User: The target is a YCII-related domain-containing protein from Actinomycetes: MRYCLLMHYQEGTEVGLTEEDMAPAMAAFQQYADDLSAAGVLIDTEVLESVVATTTVTAHSGTPEIQDGPFADTKEKLGGIFVIEVDNLDEALKWAQRNPANGWGWIEIRPVARTYAADRGWYNP
The starting binder is a nanobody, numbered sequentially along its chain: QLQLVESGGGLVQAGGSMRLSCAASRNVYMYEIGWHRQAPGKQRELVAKITARSTDYADSVKGRFTISRDNTKNTVYLQMNSLKVEDTAVYYCAARTYGGIPEYWGQGTQVTVSS

This is the structural model for those sequences.
């Protein structure tokens, strides 16, 4: 079964962190990703730029619109994702509990309903 | 790279209070910071820990010790009240990333509780 682990936290710049202050967390994420890969369960992972780099696009009003910033303003921001393939939610929970961001944020576990492959189209993973 | 320096230890009478400080060389928001202690002839034990979101305490100190932080000073405190002779130990500050092992340790500060 495929799960998204969604990391939500206050951004480092909002709490006054420098790149040097964040380097040990990046090392912990490196080790976490290496462990997932060694266990054969890592599908993908991305750590996102700050929400200030966000561009939001919509045609909800009936015409195309482009705005700077996220569509919602929240204290904790989506900061990254791990996509994992494990047998069940109990296994996904074990991996989520090891995620370094638990120390300053939240890890949301979301089952993947559908995934896309160019040669298959949309299918249930 | 991260340096931790403990201070505030010394001699105190049983029933007294003392505050330990752990000064970090960098902002420790993303770290778990722990106070550990080692009494003579005993293994080092975790006393209290703090993250950006939570605190936790060993059963032997709950209700008597309070861990706190001041991120503007990069400092973590251990307020120790109702001290007992068995609290006598060298107290160490340690830092780790969540889920990791402690990688950074201070030199320790002696706390001696006299009867």
């Amino acid at each position: 079964m495929r799960y998204c682990l969604l990391m939500h936290y206050q951004e480092g710049t909002e709490v006054g962190l420098t790149e040097e202050d964040m380097a040990p967390a990046m090392a912990a994420f490196q080790q976490y990703a290496d462990d997932l890969s060694a266990a054969g369960v890592l599908i993908d992972t991305e750590v996102l730029e700050s929400v200030v780099a966000t561009t939001t696009v919509t045609a909800h009003s009936g015409t195309p619109e482009i705005q700077d910033g996220p569509f919602a303003d929240t204290k904790e921001k989506l900061g990254g994702i791990f996509v994992i393939e494990v047998d069940n939610l109990d296994e996904a929970l074990k991996w989520a509990q090891r995620n370094p961001a638990n120390g300053w944020g939240w890890i949301e576990i979301r089952p993947v309903a559908r995934t896309y492959a160019a040669d298959r189209g949309w299918y249930n993973p | 790279q991260l340096q931790l320096v403990e201070s505030g230890g010394g001699l105190v009478q049983a029933g007294g209070s003392m505050r330990l400080s752990c000064a970090a060389s960098r902002n420790v928001y993303m770290y778990e910071i722990g106070w550990h202690r080692q009494a003579p002839g005993k293994q080092r034990e975790l006393v209290a820990k703090i993250t950006a979101r939570s605190t936790d305490y060993a059963d032997s100190v709950k209700g008597r010790f309070t861990i706190s932080r001041d991120n503007t000073k990069n400092t973590v405190y251990l307020q120790m009240n109702s001290l007992k002779v068995e609290d006598t130990a060298v107290y160490y500050c340690a830092a780790r990333t969540y889920g990791g092992i402690p990688e950074y340790w201070g030199q320790g500060t002696q706390v001696t509780v006299s009867s």

Advisor: All the structures and binding outcomes here are computed predictions, not measurements.

User: What happens to affinity when R53V is introduced into the binder's CDR2?

Advisor: R53 has no contacts to assign, because the starting binder cannot be placed reliably. Predicted affinity rises, and this variant becomes the parent, the best design so far, on which new swaps are made. V53 rests against target W104 and W106, whose rings probably suit a compact hydrophobic side chain better than a long, charged one.

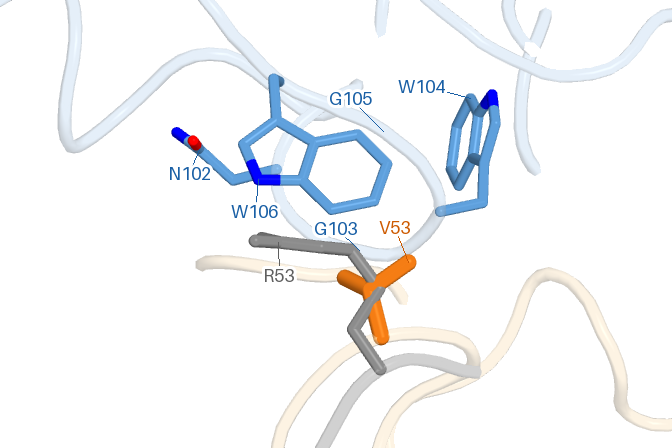
R53V near target W104 and W106, with the old side chain gray, the new one orange and target residues blue. The close-ups each come from a single predicted structure, whose polar contacts are dashed; a bond that most other predictions lack is treated as absent in the text.

User: Binder T97, in CDR3, touches target P24. If you tried T97Y with V53A at the tryptophan contact, what would you anticipate?

Advisor: A decline in predicted binding, so the parent stays. The variant has no dependable placement. Alanine may be too small or tyrosine too bulky, but this round cannot separate them.

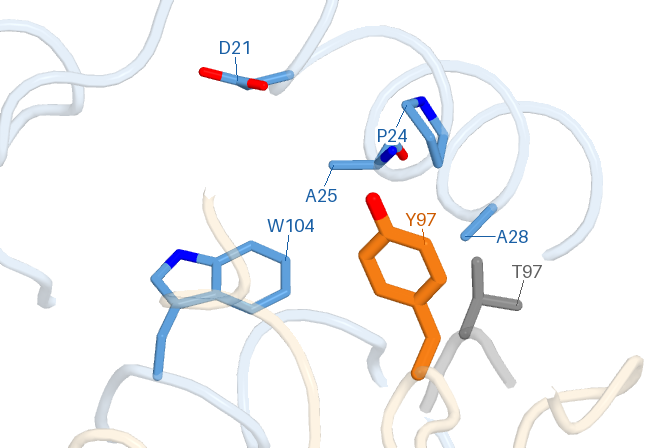
T97Y beside target P24, A25 and A28.

User: Binder Y29, in CDR1, lies against target V15, L17 and W104. Is Y29A an improvement over the parent?

Advisor: No, it is predicted to be a large step backward, with no clear binding arrangement. The ring probably fills a hydrophobic patch that alanine's methyl group cannot cover.

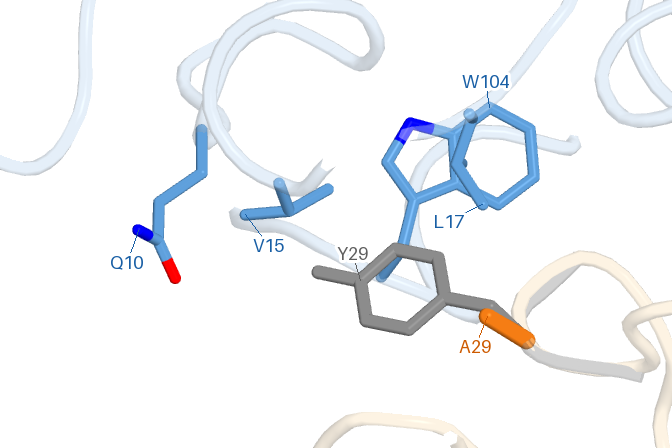
Y29A near target V15, L17 and W104.

User: Binder A52 touches target W104 and shares a backbone hydrogen bond with G103, while V53 meets both tryptophans. What happens to affinity with A52P and V53I?

Advisor: Predicted affinity falls sharply, and the binder's position becomes uncertain. Proline restricts the backbone and lacks an amide hydrogen, which makes it a suspect, though this round isolates neither swap.

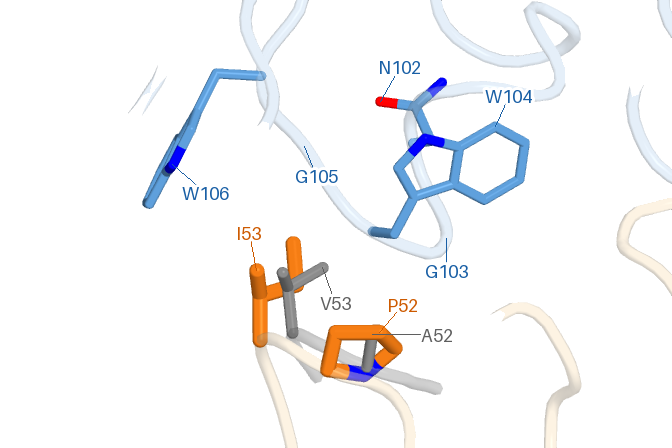
A52P and V53I beside target G103, W104 and W106.

User: Binder M30 contacts target L17, M22, A25 and W104, and binder Y98 contacts P100, N102 and G103. What would you expect from M30I with Y98M?

Advisor: Essentially no change in predicted binding, so neither is kept. I30 meets target P24, A25 and W104, and M98 retains P100 and G103. Binder R26 gains a salt bridge to D21 and binder N27 hydrogen bonds to the V15 and G16 backbones, while binder Y31 leaves P24. The gains and losses may cancel.

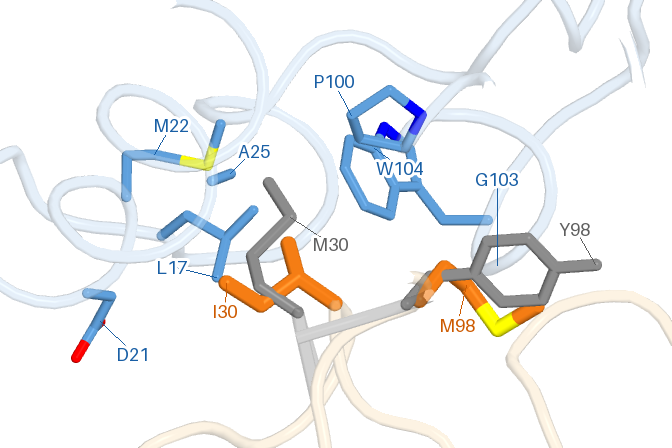
M30I and Y98M with target A25, P100, G103 and W104.

User: Does M30L alone, at that same hydrophobic contact, improve on the parent?

Advisor: No, it is predicted to be on par. L30 keeps target L17, M22 and W104 but loses A25, and binder N27 gains a hydrogen bond to the V15 backbone. Leucine seems an adequate substitute of similar size.

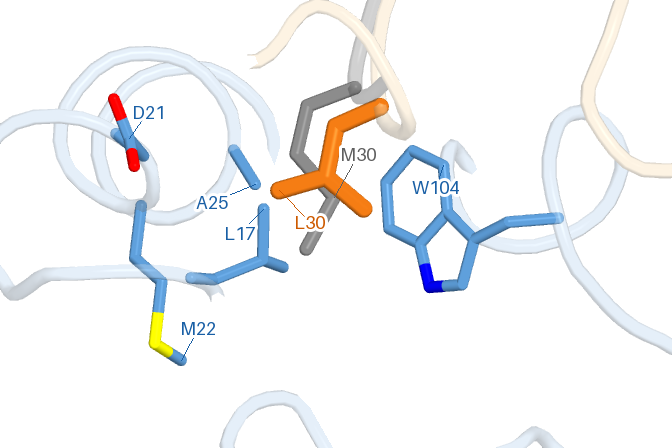
M30L among target L17, M22, A25 and W104.

User: The parent still has V53 against target W104 and W106. What does V53S do to affinity?

Advisor: Predicted affinity falls, leaving no trustworthy contacts to inspect. Small, polar serine probably offers the rings too little nonpolar surface.

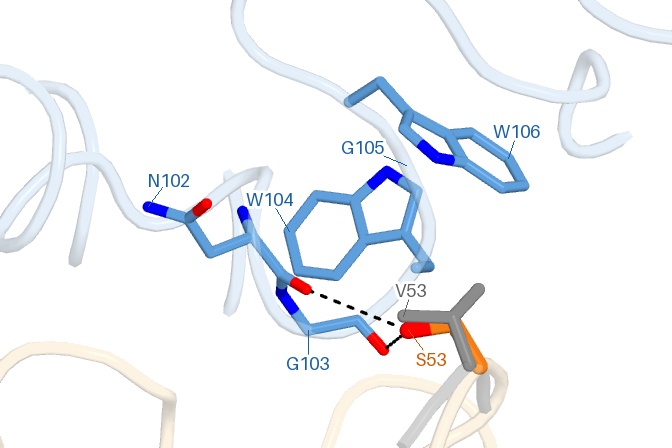
V53S near target W104 and W106.

User: Suppose M30I is paired with Y98S, changing the binder's contacts around target M22 and P100 respectively. What would you anticipate?

Advisor: Essentially unchanged binding in the prediction. I30 again meets target P24, A25 and W104, with the same gains at binder R26 and N27 and loss at Y31. S98 touches only target P100, suggesting that a large side chain is dispensable here.

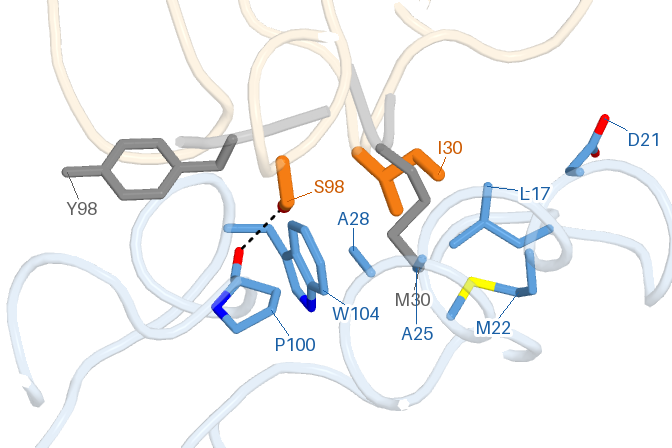
M30I and Y98S near target M22, A25, P100 and W104.

User: Binder R26 forms a salt bridge with target E20, and binder N27 touches D21. Is R26N with N27K an improvement?

Advisor: No, predicted binding is level with the parent's. N26 only grazes target D21, while K27 forms a salt bridge with it and hydrogen bonds to the G16 backbone. One charge pair may simply replace another.

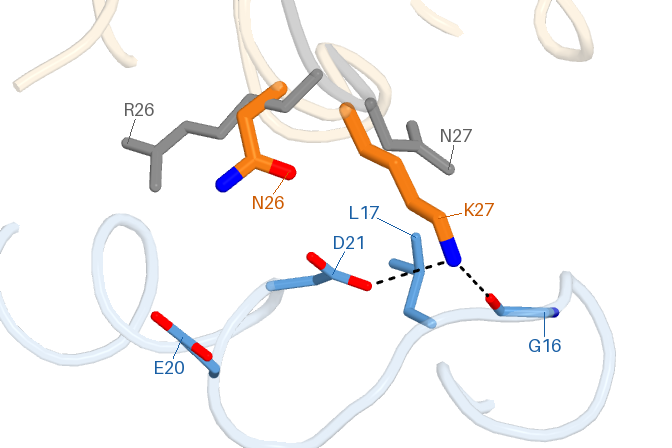
R26N and N27K beside target G16, E20 and D21.

User: Binder Y29 covers target V15, L17 and W104, and binder Y98 meets P100, N102 and G103. How does affinity respond to Y29T with Y98W?

Advisor: It is predicted to fall steeply, and no convincing complex emerges. Losing the ring at 29 could suffice, as with Y29A, so the effect of W98 is unknown.

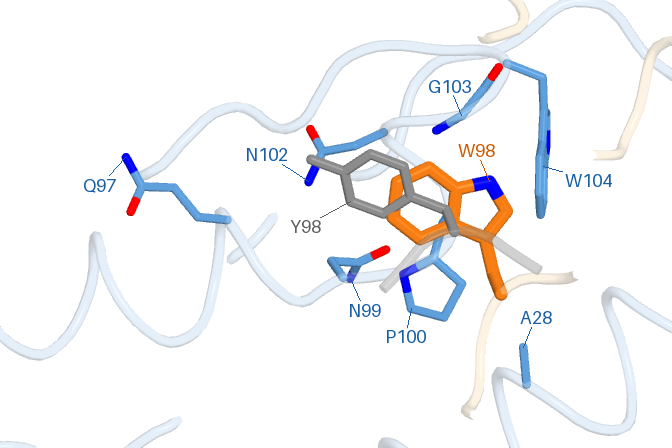
Y98W, overlaid on the parent's pose, near target P100, N102 and G103.

User: Binder T51 touches target G103 and hydrogen bonds to its backbone. What would you expect from T51Q together with Y29S at the V15 patch?

Advisor: A large predicted decline, with no reliable placement. The missing aromatic ring is again a likely cause. Glutamine might also disturb the G103 contact, but its share is unclear.

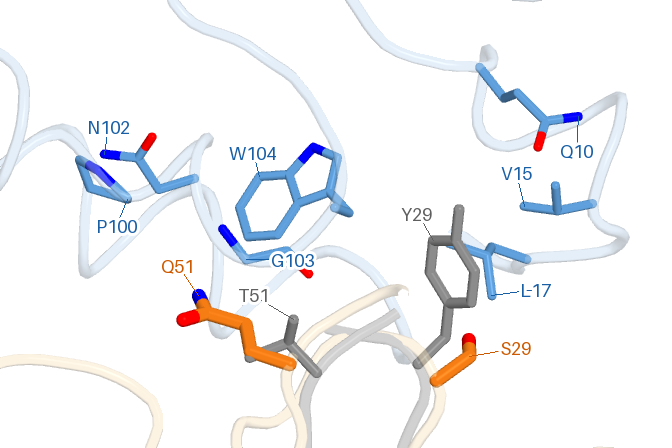
Y29S and T51Q, overlaid on the parent's pose, near target V15, L17, G103 and W104.

User: Is A52Q an improvement, where the binder's alanine meets target G103 and W104?

Advisor: No, it is modelled as on par. Q52 preserves both the G103 backbone bond and the W104 contact, suggesting that the backbone matters more here than side chain size.

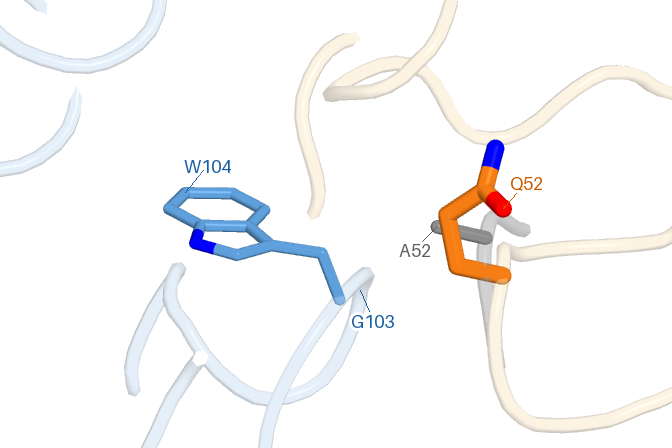
A52Q beside target G103 and W104.

User: What happens to affinity with Y29W, at the binder's contact with target V15, L17 and W104?

Advisor: Predicted affinity holds steady, and the parent keeps tyrosine. W29 covers the same residues, supporting the idea that this patch needs a broad aromatic surface and can do without tyrosine's hydroxyl.

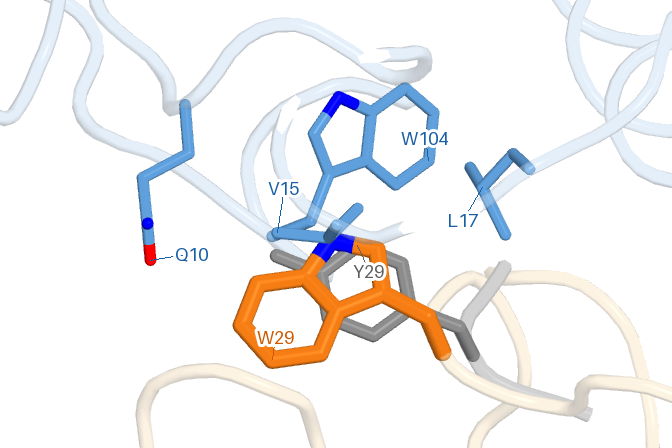
Y29W against target V15, L17 and W104.

User: Binder I101, in CDR3, makes no lasting target contact. What would you anticipate from I101T plus M30L, where methionine meets target L17, M22, A25 and W104?

Advisor: Essentially no predicted change. L30 again keeps all but A25, and T101 also makes no consistent contact, which probably explains its neutrality.

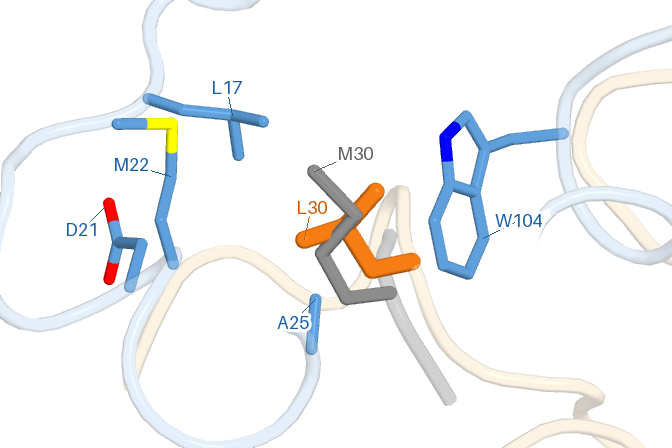
M30L near target L17, M22 and W104.

User: Binder R26 pairs with target E20, and binder Y29 sits on V15, L17 and W104. Does R26A with Y29Q beat the parent?

Advisor: No, it is a major predicted setback, with no settled binding arrangement. Both the salt bridge and the ring are removed, though the earlier swaps at 29 suggest that the ring alone could account for it.

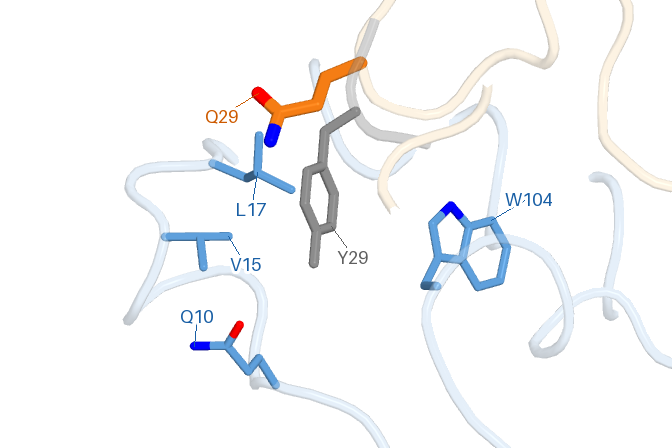
Y29Q near target V15, L17 and W104.

User: Binder M30 and V53 both touch target W104, among other residues. What happens to affinity with M30L and V53I?

Advisor: Computed affinity holds steady, so the parent still carries only R53V. L30 behaves as before, and I53 spans target G103, W104, G105 and W106 without evident benefit. Since isoleucine is tolerated, proline looks more responsible for the loss with A52P and V53I.

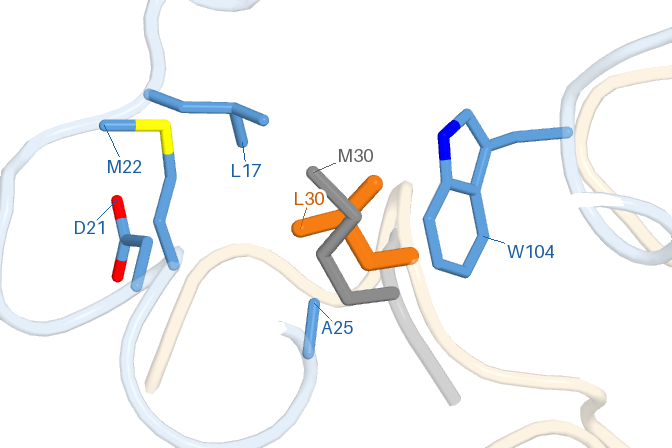
M30L with target L17, M22, A25 and W104.

User: What would you expect from M30V with Y98V, replacing the methionine on target L17, M22, A25 and W104 and the tyrosine on P100, N102 and G103?

Advisor: An improvement in predicted binding, and both swaps enter the parent. V30 contacts target M22, P24, A25 and W104, while V98 touches only N102. Compact, branched side chains may let the loops seat better, but the contacts do not explain the gain, and neither swap can take sole credit.

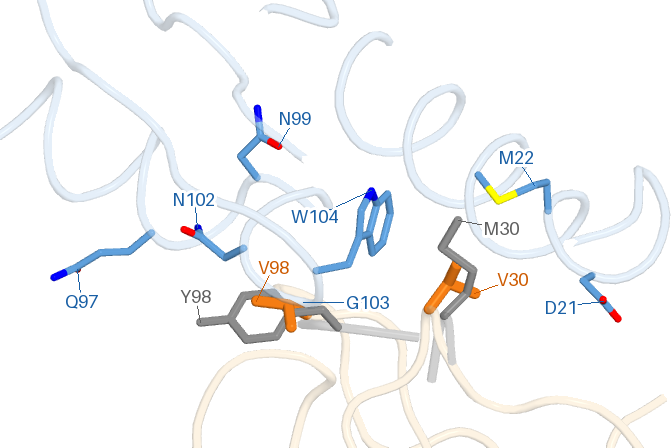
M30V and Y98V near target M22, N102 and W104.

User: Binder V98 now touches target N102, and binder A52 still meets G103 and W104. Is A52P with V98Y an improvement over this parent?

Advisor: No, it is a predicted step backward. P52 keeps target W104 but loses the G103 backbone bond, although binder T51 gains a hydrogen bond to that backbone. Y98 reaches target P100, N102 and G103. Proline's lost bond, the return to tyrosine or both may be responsible.

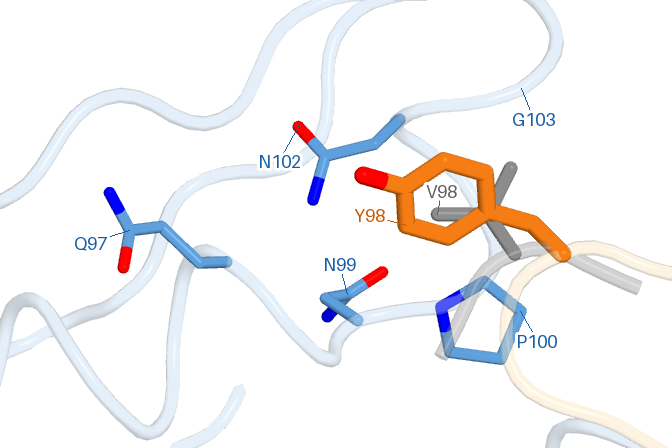
V98Y beside target P100, N102 and G103.

User: In the parent, A52 retains those contacts and T97 touches target P24 and A28. What happens to affinity with A52S and T97V?

Advisor: Predicted affinity rises, and both swaps are kept. S52 preserves the backbone bond to target G103 and the W104 contact, while V97 adds P100 to P24 and A28. Exchanging threonine's hydroxyl for a methyl plausibly suits this nonpolar surface, though serine may contribute too.

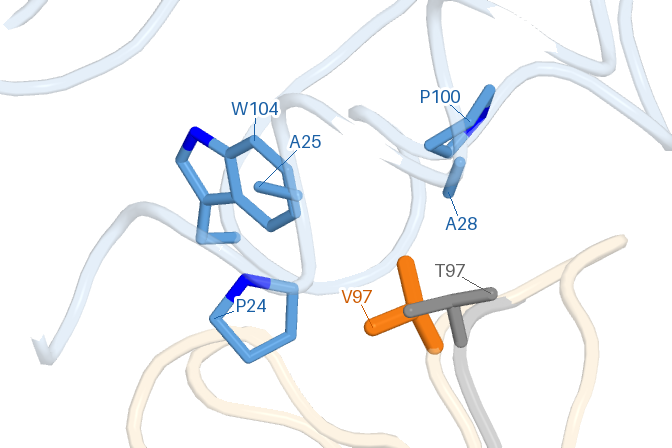
T97V among target P24, A28 and P100.

User: Which design is best overall?

Advisor: The one carrying M30V, A52S, R53V, T97V and Y98V: QLQLVESGGGLVQAGGSMRLSCAASRNVYVYEIGWHRQAPGKQRELVAKITSVSTDYADSVKGRFTISRDNTKNTVYLQMNSLKVEDTAVYYCAARVVGGIPEYWGQGTQVTVSS
It is predicted to bind far better than the start, with moderate confidence in the modelled interface.

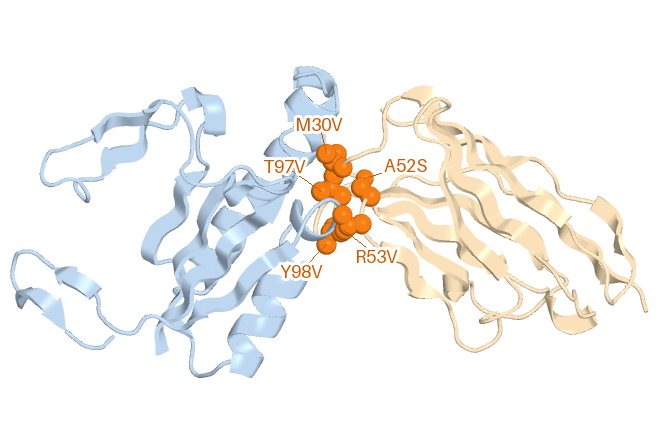
The final complex, with the target pale blue, the binder pale orange and side chains that differ from the start as orange spheres.

User: What does this target want from a binder?

Advisor: The predictions favor hydrophobic packing around target W104. That means an aromatic residue, tyrosine or tryptophan, at binder position 29, also covering target V15 and L17, and valine or isoleucine at 53, reaching W106. Position 30 accepts several nonpolar side chains, with valine faring best when paired with V98.

In CDR2, they favor a residue at 52 that preserves the backbone bond to target G103, as alanine, glutamine and serine do. In CDR3, the best design places valines at 97 and 98 against target P24, A28, P100 and N102, though each arrives alongside another swap. A positive residue at binder 26 or 27 complements target E20 or D21, but its benefit is unproven.

The predictions argue against small or polar nonaromatic residues at 29, arginine or serine at 53, and probably proline at 52.